An exposed arginine on a loop of the target is the most distinctive feature of this site: a positive charge at the edge of a largely greasy patch. The target is a YraN family protein from Gluconacetobacter sacchari, and the binder is a small helical protein. Structures and binding effects alike are computed here, not measured.

Target sequence: MAWLRQNGWTILEHRARTRWGEIDLVARRDDLLAFCEIKSRPSYGEAAECLTPCQMRRLANAAVALCAAHPDWLCGQMRFDVLLVVADGSVHHIADAFRPEM

Starting binder sequence: DKRSDAVLDLFFFLQKLPNLPEGEIRKYFEKEKEKMEEAIKELNVKDAEELLKIYSYVKRKSKSPLLKEQIQYMIKKLEKQLEKAKKNPENQ

The arginine is the target's Arg19. In the starting design, Asp47 and Glu50 on the binder's third helix both form salt bridges with it, while the binder's own Arg3 sits close by with the same charge. Beside this polar corner, Phe11 on the binder's first helix and Ile54 on its third pack against the target's Val64 and Cys67. Further along the first helix, Leu8 and Phe12 cover the target's Ala60, and Phe12 also reaches Phe80 and Pro100. Asp5, in the loop before that helix, pairs with the target's Arg57. Each design below changes the best design so far, which at the outset is this one.

The first design makes the replacements Gln15→Phe + Ile54→Leu. Gln15, on the first helix, only grazes the target's Met78, whereas Ile54 packs on Val64, Cys67 and Ala68. The model ranks the pair level with the starting design, which stays the best. Phe15 now packs on Gln77 and Met78, but Leu54 loses Val64, and small contacts disappear elsewhere. Gains and losses may simply offset each other, since both new side chains are still nonpolar.

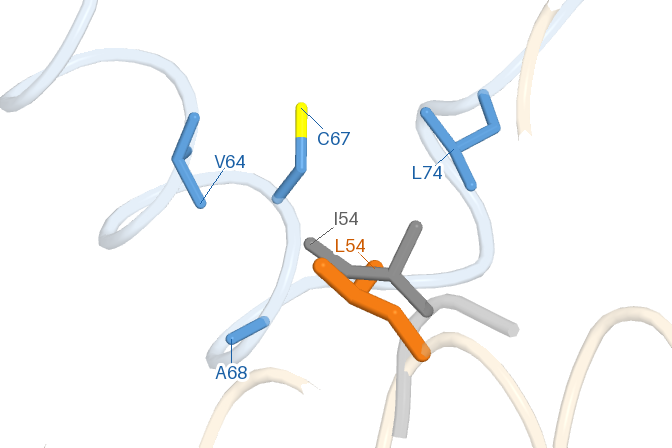
Close-up of Ile54→Leu near the target's Val64, Cys67, Ala68 and Leu74, with the old side chain gray, the new one orange and the target's residues blue. The close-ups each come from a single predicted structure, whose polar contacts are dashed; the description keeps to bonds found in a majority of the models.

Next come Phe11→Met + Ile54→Ala, two changes in the greasy center. Phe11 packs on the target's Val64, Cys67 and Met78, and Ile54 on Val64, Cys67 and Ala68. This design is predicted to diminish binding severely, so it is set aside. The model no longer places the binder with confidence, leaving no contacts to compare. A likely reason is lost hydrophobic bulk, though the pair cannot show which replacement matters more.

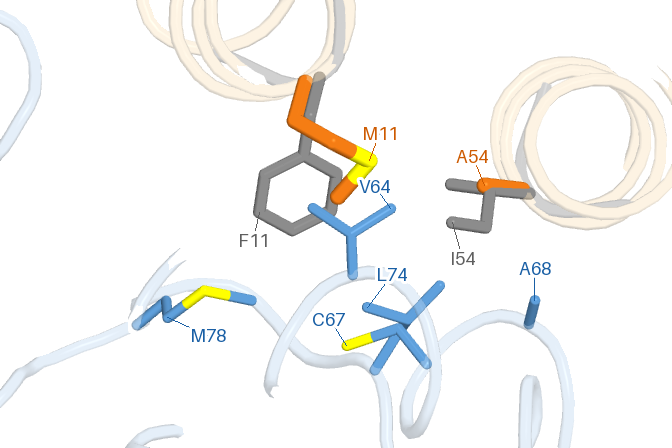
Close-up of Phe11→Met + Ile54→Ala, laid onto the earlier design's pose, with the target's Val64, Cys67, Ala68, Leu74 and Met78.

Arg3→Asn + Phe12→Trp alters the loop and the first helix together. Arg3 lies near the like-charged Arg19, and Phe12 packs on the target's Ala60, Phe80 and Pro100. By the model, this design is less likely to bind, and the starting design remains the best. Asn3 makes no steady contact, Trp12 keeps Phe80 and Pro100 but not Ala60, and Ser4 and Leu8 lose contacts nearby. The bulkier tryptophan may fit less easily here, but the change at Arg3 came with it.

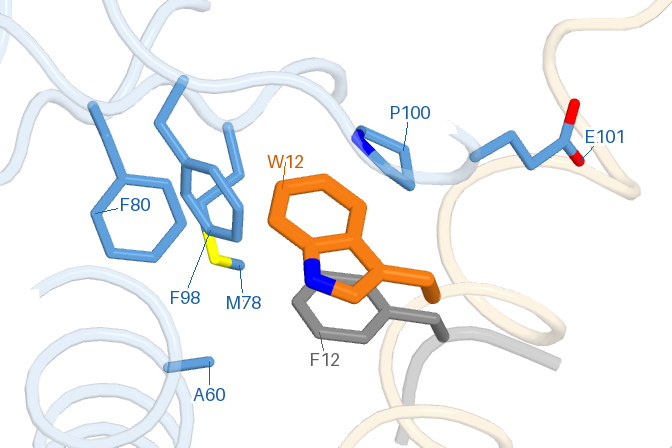
Close-up of Phe12→Trp with the target's Ala60, Met78, Phe80, Phe98, Pro100 and Glu101.

The following design tests Phe12→Met + Lys53→Arg. Phe12 has the contacts just described, and Lys53, on the third helix, lies at the fringe of the target's Ala68. Predicted binding is essentially unchanged, so nothing is carried forward. Met12 packs on Pro100 and Glu101 instead, while Arg53 stays at the fringe as the lysine did. Methionine is also large and nonpolar, which may be why the site tolerates it.

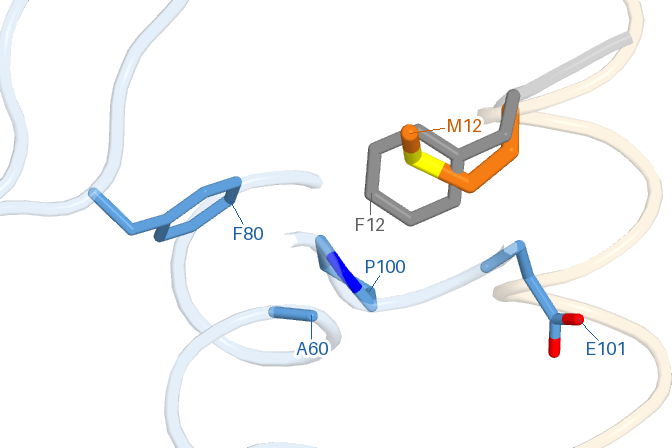
Close-up of Phe12→Met with the target's Ala60, Phe80, Pro100 and Glu101.

Leu8→Arg + Phe11→Lys puts two positive charges on the buried face of the first helix. Leu8 packs on the target's Arg57, Ala60 and Asn61, and Phe11 on Val64, Cys67 and Met78. The computed result is a large drop in binding, and the best design so far does not change. Again the model finds no reliable placement for the binder. Charge probably pays a heavy price among these nonpolar neighbors, and a new arginine at position 8 would also face the target's Arg57.

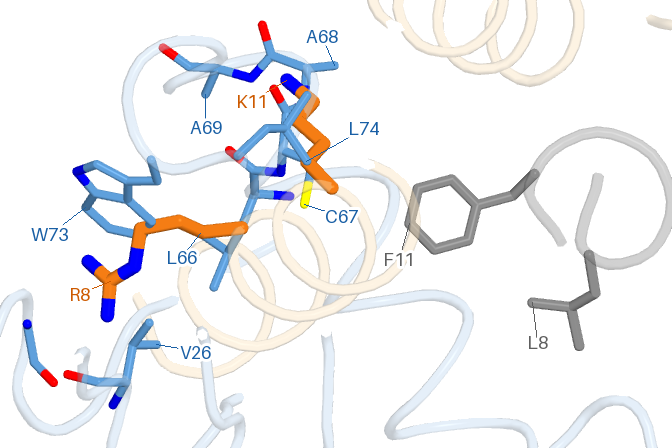
Close-up of Leu8→Arg + Phe11→Lys, laid onto the earlier design's pose, with target residues including Leu66, Cys67, Ala68, Trp73 and Leu74.

Glu42→Tyr + Gln72→Glu moves away from the interface, to the second and fourth helices. Neither original residue touches the target steadily. The model sees no real difference, and the starting design is kept. Tyr42 and Glu72 make no steady contact either, which fits the flat result.

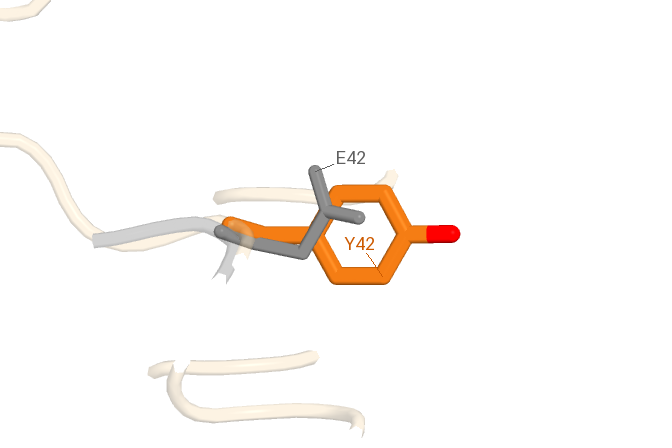
Close-up of Glu42→Tyr, where no target residue is close enough to be drawn.

With Phe12→Glu + Lys46→Tyr, the first helix gains a charge and the third loses one. Phe12 packs on the target's Ala60, Phe80 and Pro100; Lys46 packs on Arg19. This design is predicted to diminish binding and is not carried forward. Glu12 keeps only a marginal touch on Pro100, while Tyr46 still packs on Arg19. A charged side chain probably suits the greasy pocket poorly, although the two replacements are not separated.

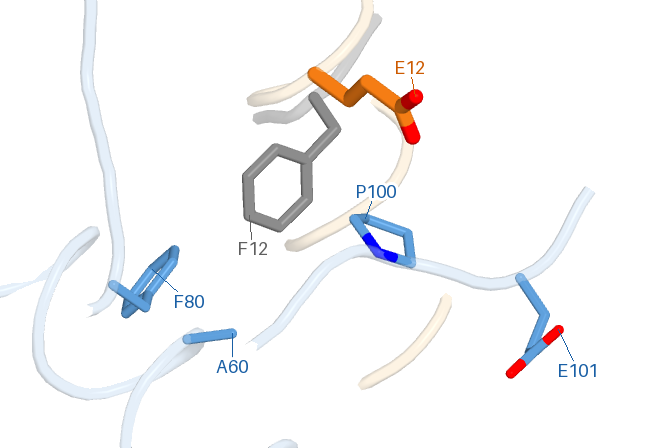
Close-up of Phe12→Glu with the target's Ala60, Phe80, Pro100 and Glu101.

Arg3→Met + Asp47→Glu removes one charge near the target's Arg19 and lengthens another. Arg3 is the like-charged neighbor, and Asp47 the salt-bridge partner. The model expects weaker binding, leaving the best design so far in place. Met3 gains packing on the target's Trp20, Asn61 and Val64, and its backbone hydrogen-bonds to Arg57, yet Glu47 has no steady contact. The lost salt bridge may outweigh the added packing: the same charge on a longer side chain is no guarantee of the same pairing.

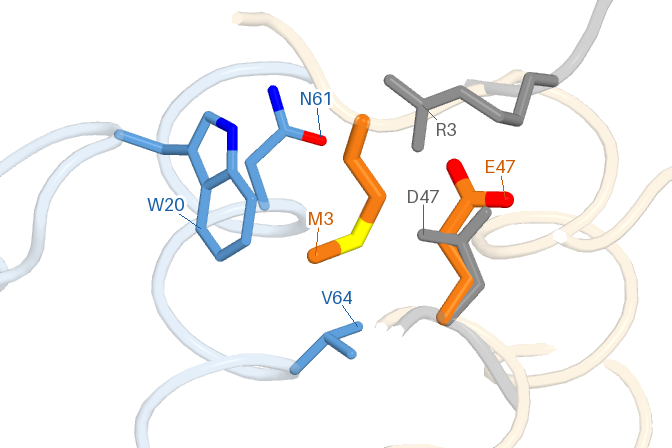
Close-up of Arg3→Met + Asp47→Glu, the old binder laid onto the new pose, with the target's Trp20, Asn61 and Val64.

Asp1→Ser + Tyr28→Arg changes the binder's first residue and a position on its second helix. Neither Asp1 nor Tyr28 has a steady contact with the target. This design is predicted to boost binding, and both replacements are carried forward. Still, Ser1 and Arg28 touch nothing steadily, and a few contacts of Leu8, Phe12 and Tyr57 are lost. The contacts do not explain the gain.

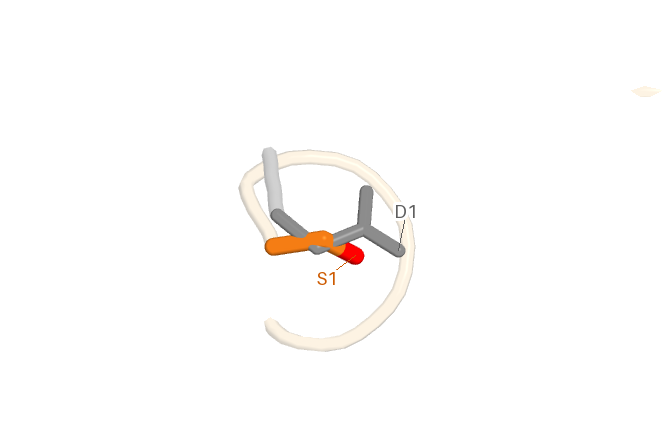
Close-up of Asp1→Ser, where no target residue is close enough to be drawn.

On this new background, Phe12→Ala + Asp47→Asn trims the greasy contact and neutralizes an acid. Phe12 now packs on the target's Met78, Phe80 and Pro100, and Asp47 pairs with Arg19. Predicted binding falls steeply, so the replacements are dropped. Ala12 retains only a slight touch on Met102, and Asn47 only a slight one on Arg19. Lost bulk and lost charge are both plausible causes, and they cannot be told apart here.

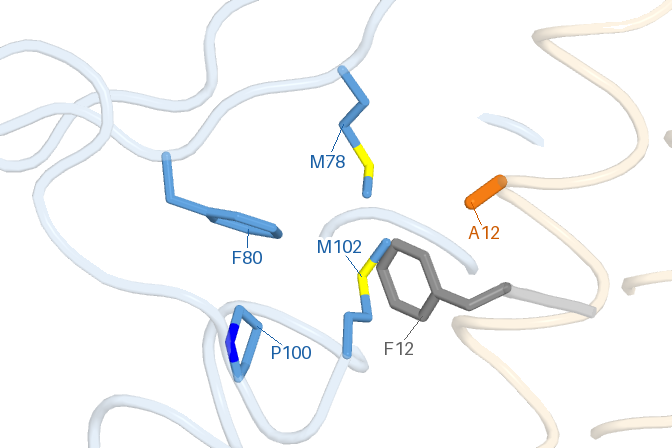
Close-up of Phe12→Ala with the target's Met78, Phe80, Pro100 and Met102.

Phe12→Trp + Val58→Tyr places larger aromatic side chains on two helices. Phe12 packs as before, and Val58, on the third helix, lies at the edge of the target's Leu74. The model scores this design as a tie, and the best design so far stands. Trp12 keeps all three contacts and adds Glu101, while Tyr58 packs on Leu74. Extra aromatic surface seems to be accepted here without a clear benefit.

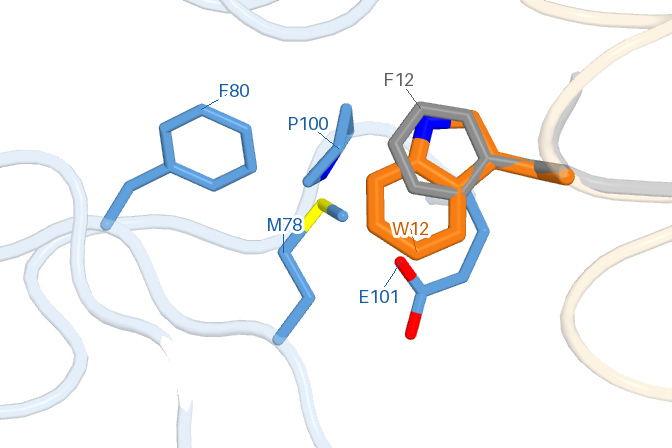
Close-up of Phe12→Trp with the target's Met78, Phe80, Pro100 and Glu101.

Lys46→Gln + Glu90→Lys takes a positive charge from the third helix and adds one near the binder's far end. Lys46 packs on the target's Arg19, while Glu90 has no steady contact. No meaningful change in binding is predicted, so neither replacement is kept. Gln46 still packs on Arg19, and Lys90 touches nothing. The preserved contact may account for the neutral result.

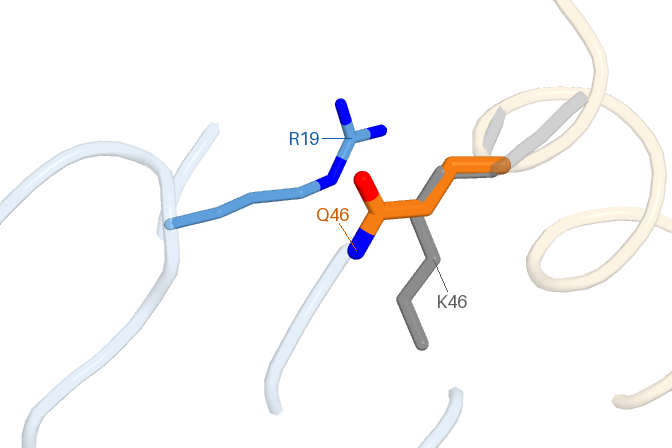
Close-up of Lys46→Gln with the target's Arg19.

Glu50→Val + Tyr57→Ser affects both ends of the third helix's contact surface. Glu50 pairs with the target's Arg19 and packs on Ala65 and Ala68; Tyr57 packs on Pro71 and Asp72. By the model, this design is less likely to bind, and it is set aside. The binder shifts: Val50 retains Ala68, Ser57 moves to Leu74, and Asp47 also loses its salt bridge with Arg19. Leaving that arginine without its acidic partners is a plausible cause, though the shift and the second replacement cloud the picture.

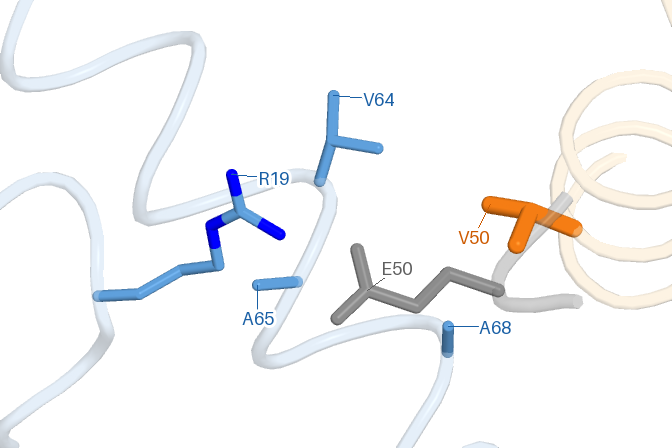
Close-up of Glu50→Val with the target's Arg19, Val64, Ala65 and Ala68.

Arg3→Lys + Asp5→Glu keeps the charge at both loop positions. Arg3 packs on the target's Trp20 near Arg19, and Asp5 has its salt bridge with Arg57. The predicted outcome is a draw, with nothing carried forward. Neither Lys3 nor Glu5 makes a steady contact, so this part of the loop may contribute less than its contacts suggest.

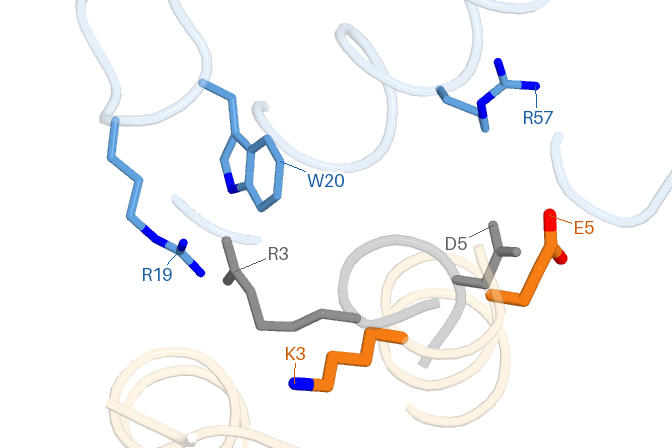
Close-up of Arg3→Lys + Asp5→Glu with the target's Arg19, Trp20 and Arg57.

Val7→Ile + Lys53→Arg makes two conservative changes. Val7, at the start of the first helix, packs on the target's Val64, while Lys53 barely reaches Ala68. The model predicts stronger binding, and both replacements join the best design so far. Ile7 now packs on Trp20 as well as Val64; Arg53 gains nothing visible. The larger nonpolar side chain may help, but the pair is not split.

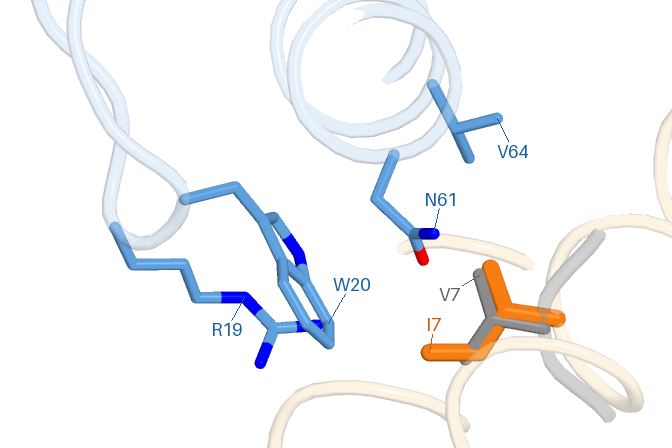
Close-up of Val7→Ile with the target's Arg19, Trp20, Asn61 and Val64.

Lys2→Phe + Leu8→Val changes the loop and the first helix. Lys2 has no steady target contact, and Leu8 packs on the target's Ala60 and Asn61. This design is predicted to boost binding, and both replacements are kept. Phe2 packs on Pro53, Met56, Arg57, Ala60, Phe98 and Pro100, and its backbone hydrogen-bonds with that of Glu101. Val8 keeps its contacts and adds Pro100, while the binder's Arg3 no longer sits near Arg19. The new aromatic packing is a likely contributor, though Val8 came with it.

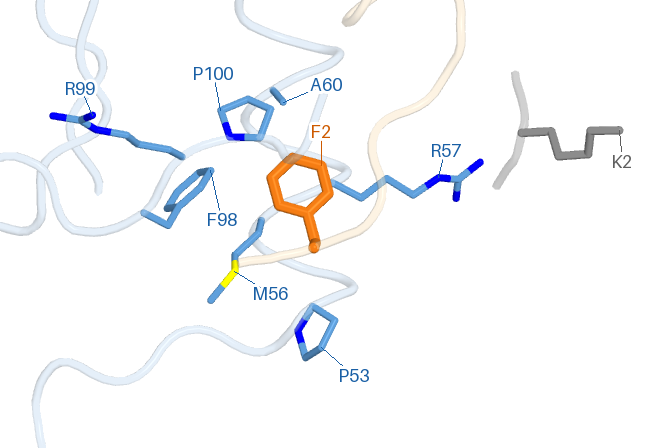
Close-up of Lys2→Phe, the old binder laid onto the new pose, with the target's Pro53, Met56, Arg57, Ala60, Phe98, Arg99 and Pro100.

This last design is the overall best, and the model ranks it far above the starting design. It carries Asp1→Ser, Lys2→Phe, Val7→Ile, Leu8→Val, Tyr28→Arg and Lys53→Arg.

Final binder sequence: SFRSDAIVDLFFFLQKLPNLPEGEIRKRFEKEKEKMEEAIKELNVKDAEELLRIYSYVKRKSKSPLLKEQIQYMIKKLEKQLEKAKKNPENQ

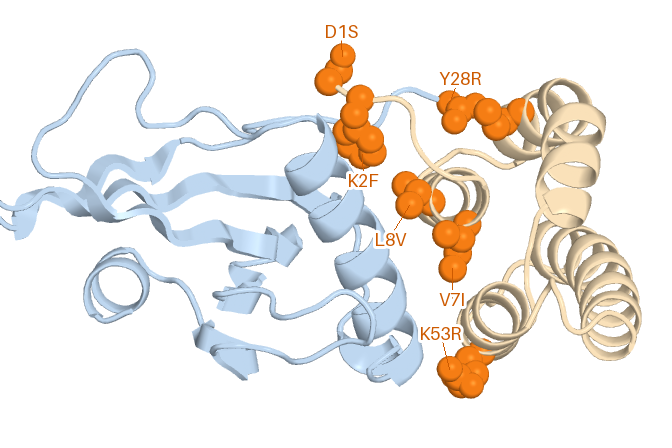
The whole final complex, with the target pale blue, the binder pale orange and the side chains that differ from the start shown as orange spheres.

What does this target want from a binder? The predictions favor a nonpolar core, with Phe11 and Ile54 against the target's Val64, Cys67 and Ala68. Leucine at position 54 is tolerated, but the designs that shrink or charge this core fare far worse, always with two replacements at once. At position 12 they favor a large nonpolar side chain: phenylalanine serves well, and methionine or tryptophan can match it, while glutamate and alanine appear only in weaker designs. Positions 7 and 8 suit modest nonpolar side chains, and an aromatic at position 2 looks promising beside the target's Phe98 and Pro100.

Around the target's Arg19, the predictions favor keeping acids at positions 47 and 50, with aspartate preferred at 47. Every design that alters either one is predicted to bind less well, though always alongside another change. Position 46 is more forgiving, and the salt bridge from Asp5 to Arg57 seems less critical than it looks. The things to avoid are charge in the greasy center, lost bulk there, and giving up the acids that face Arg19. The gain that came with Ser1 and Arg28 is a reminder that contacts do not explain everything.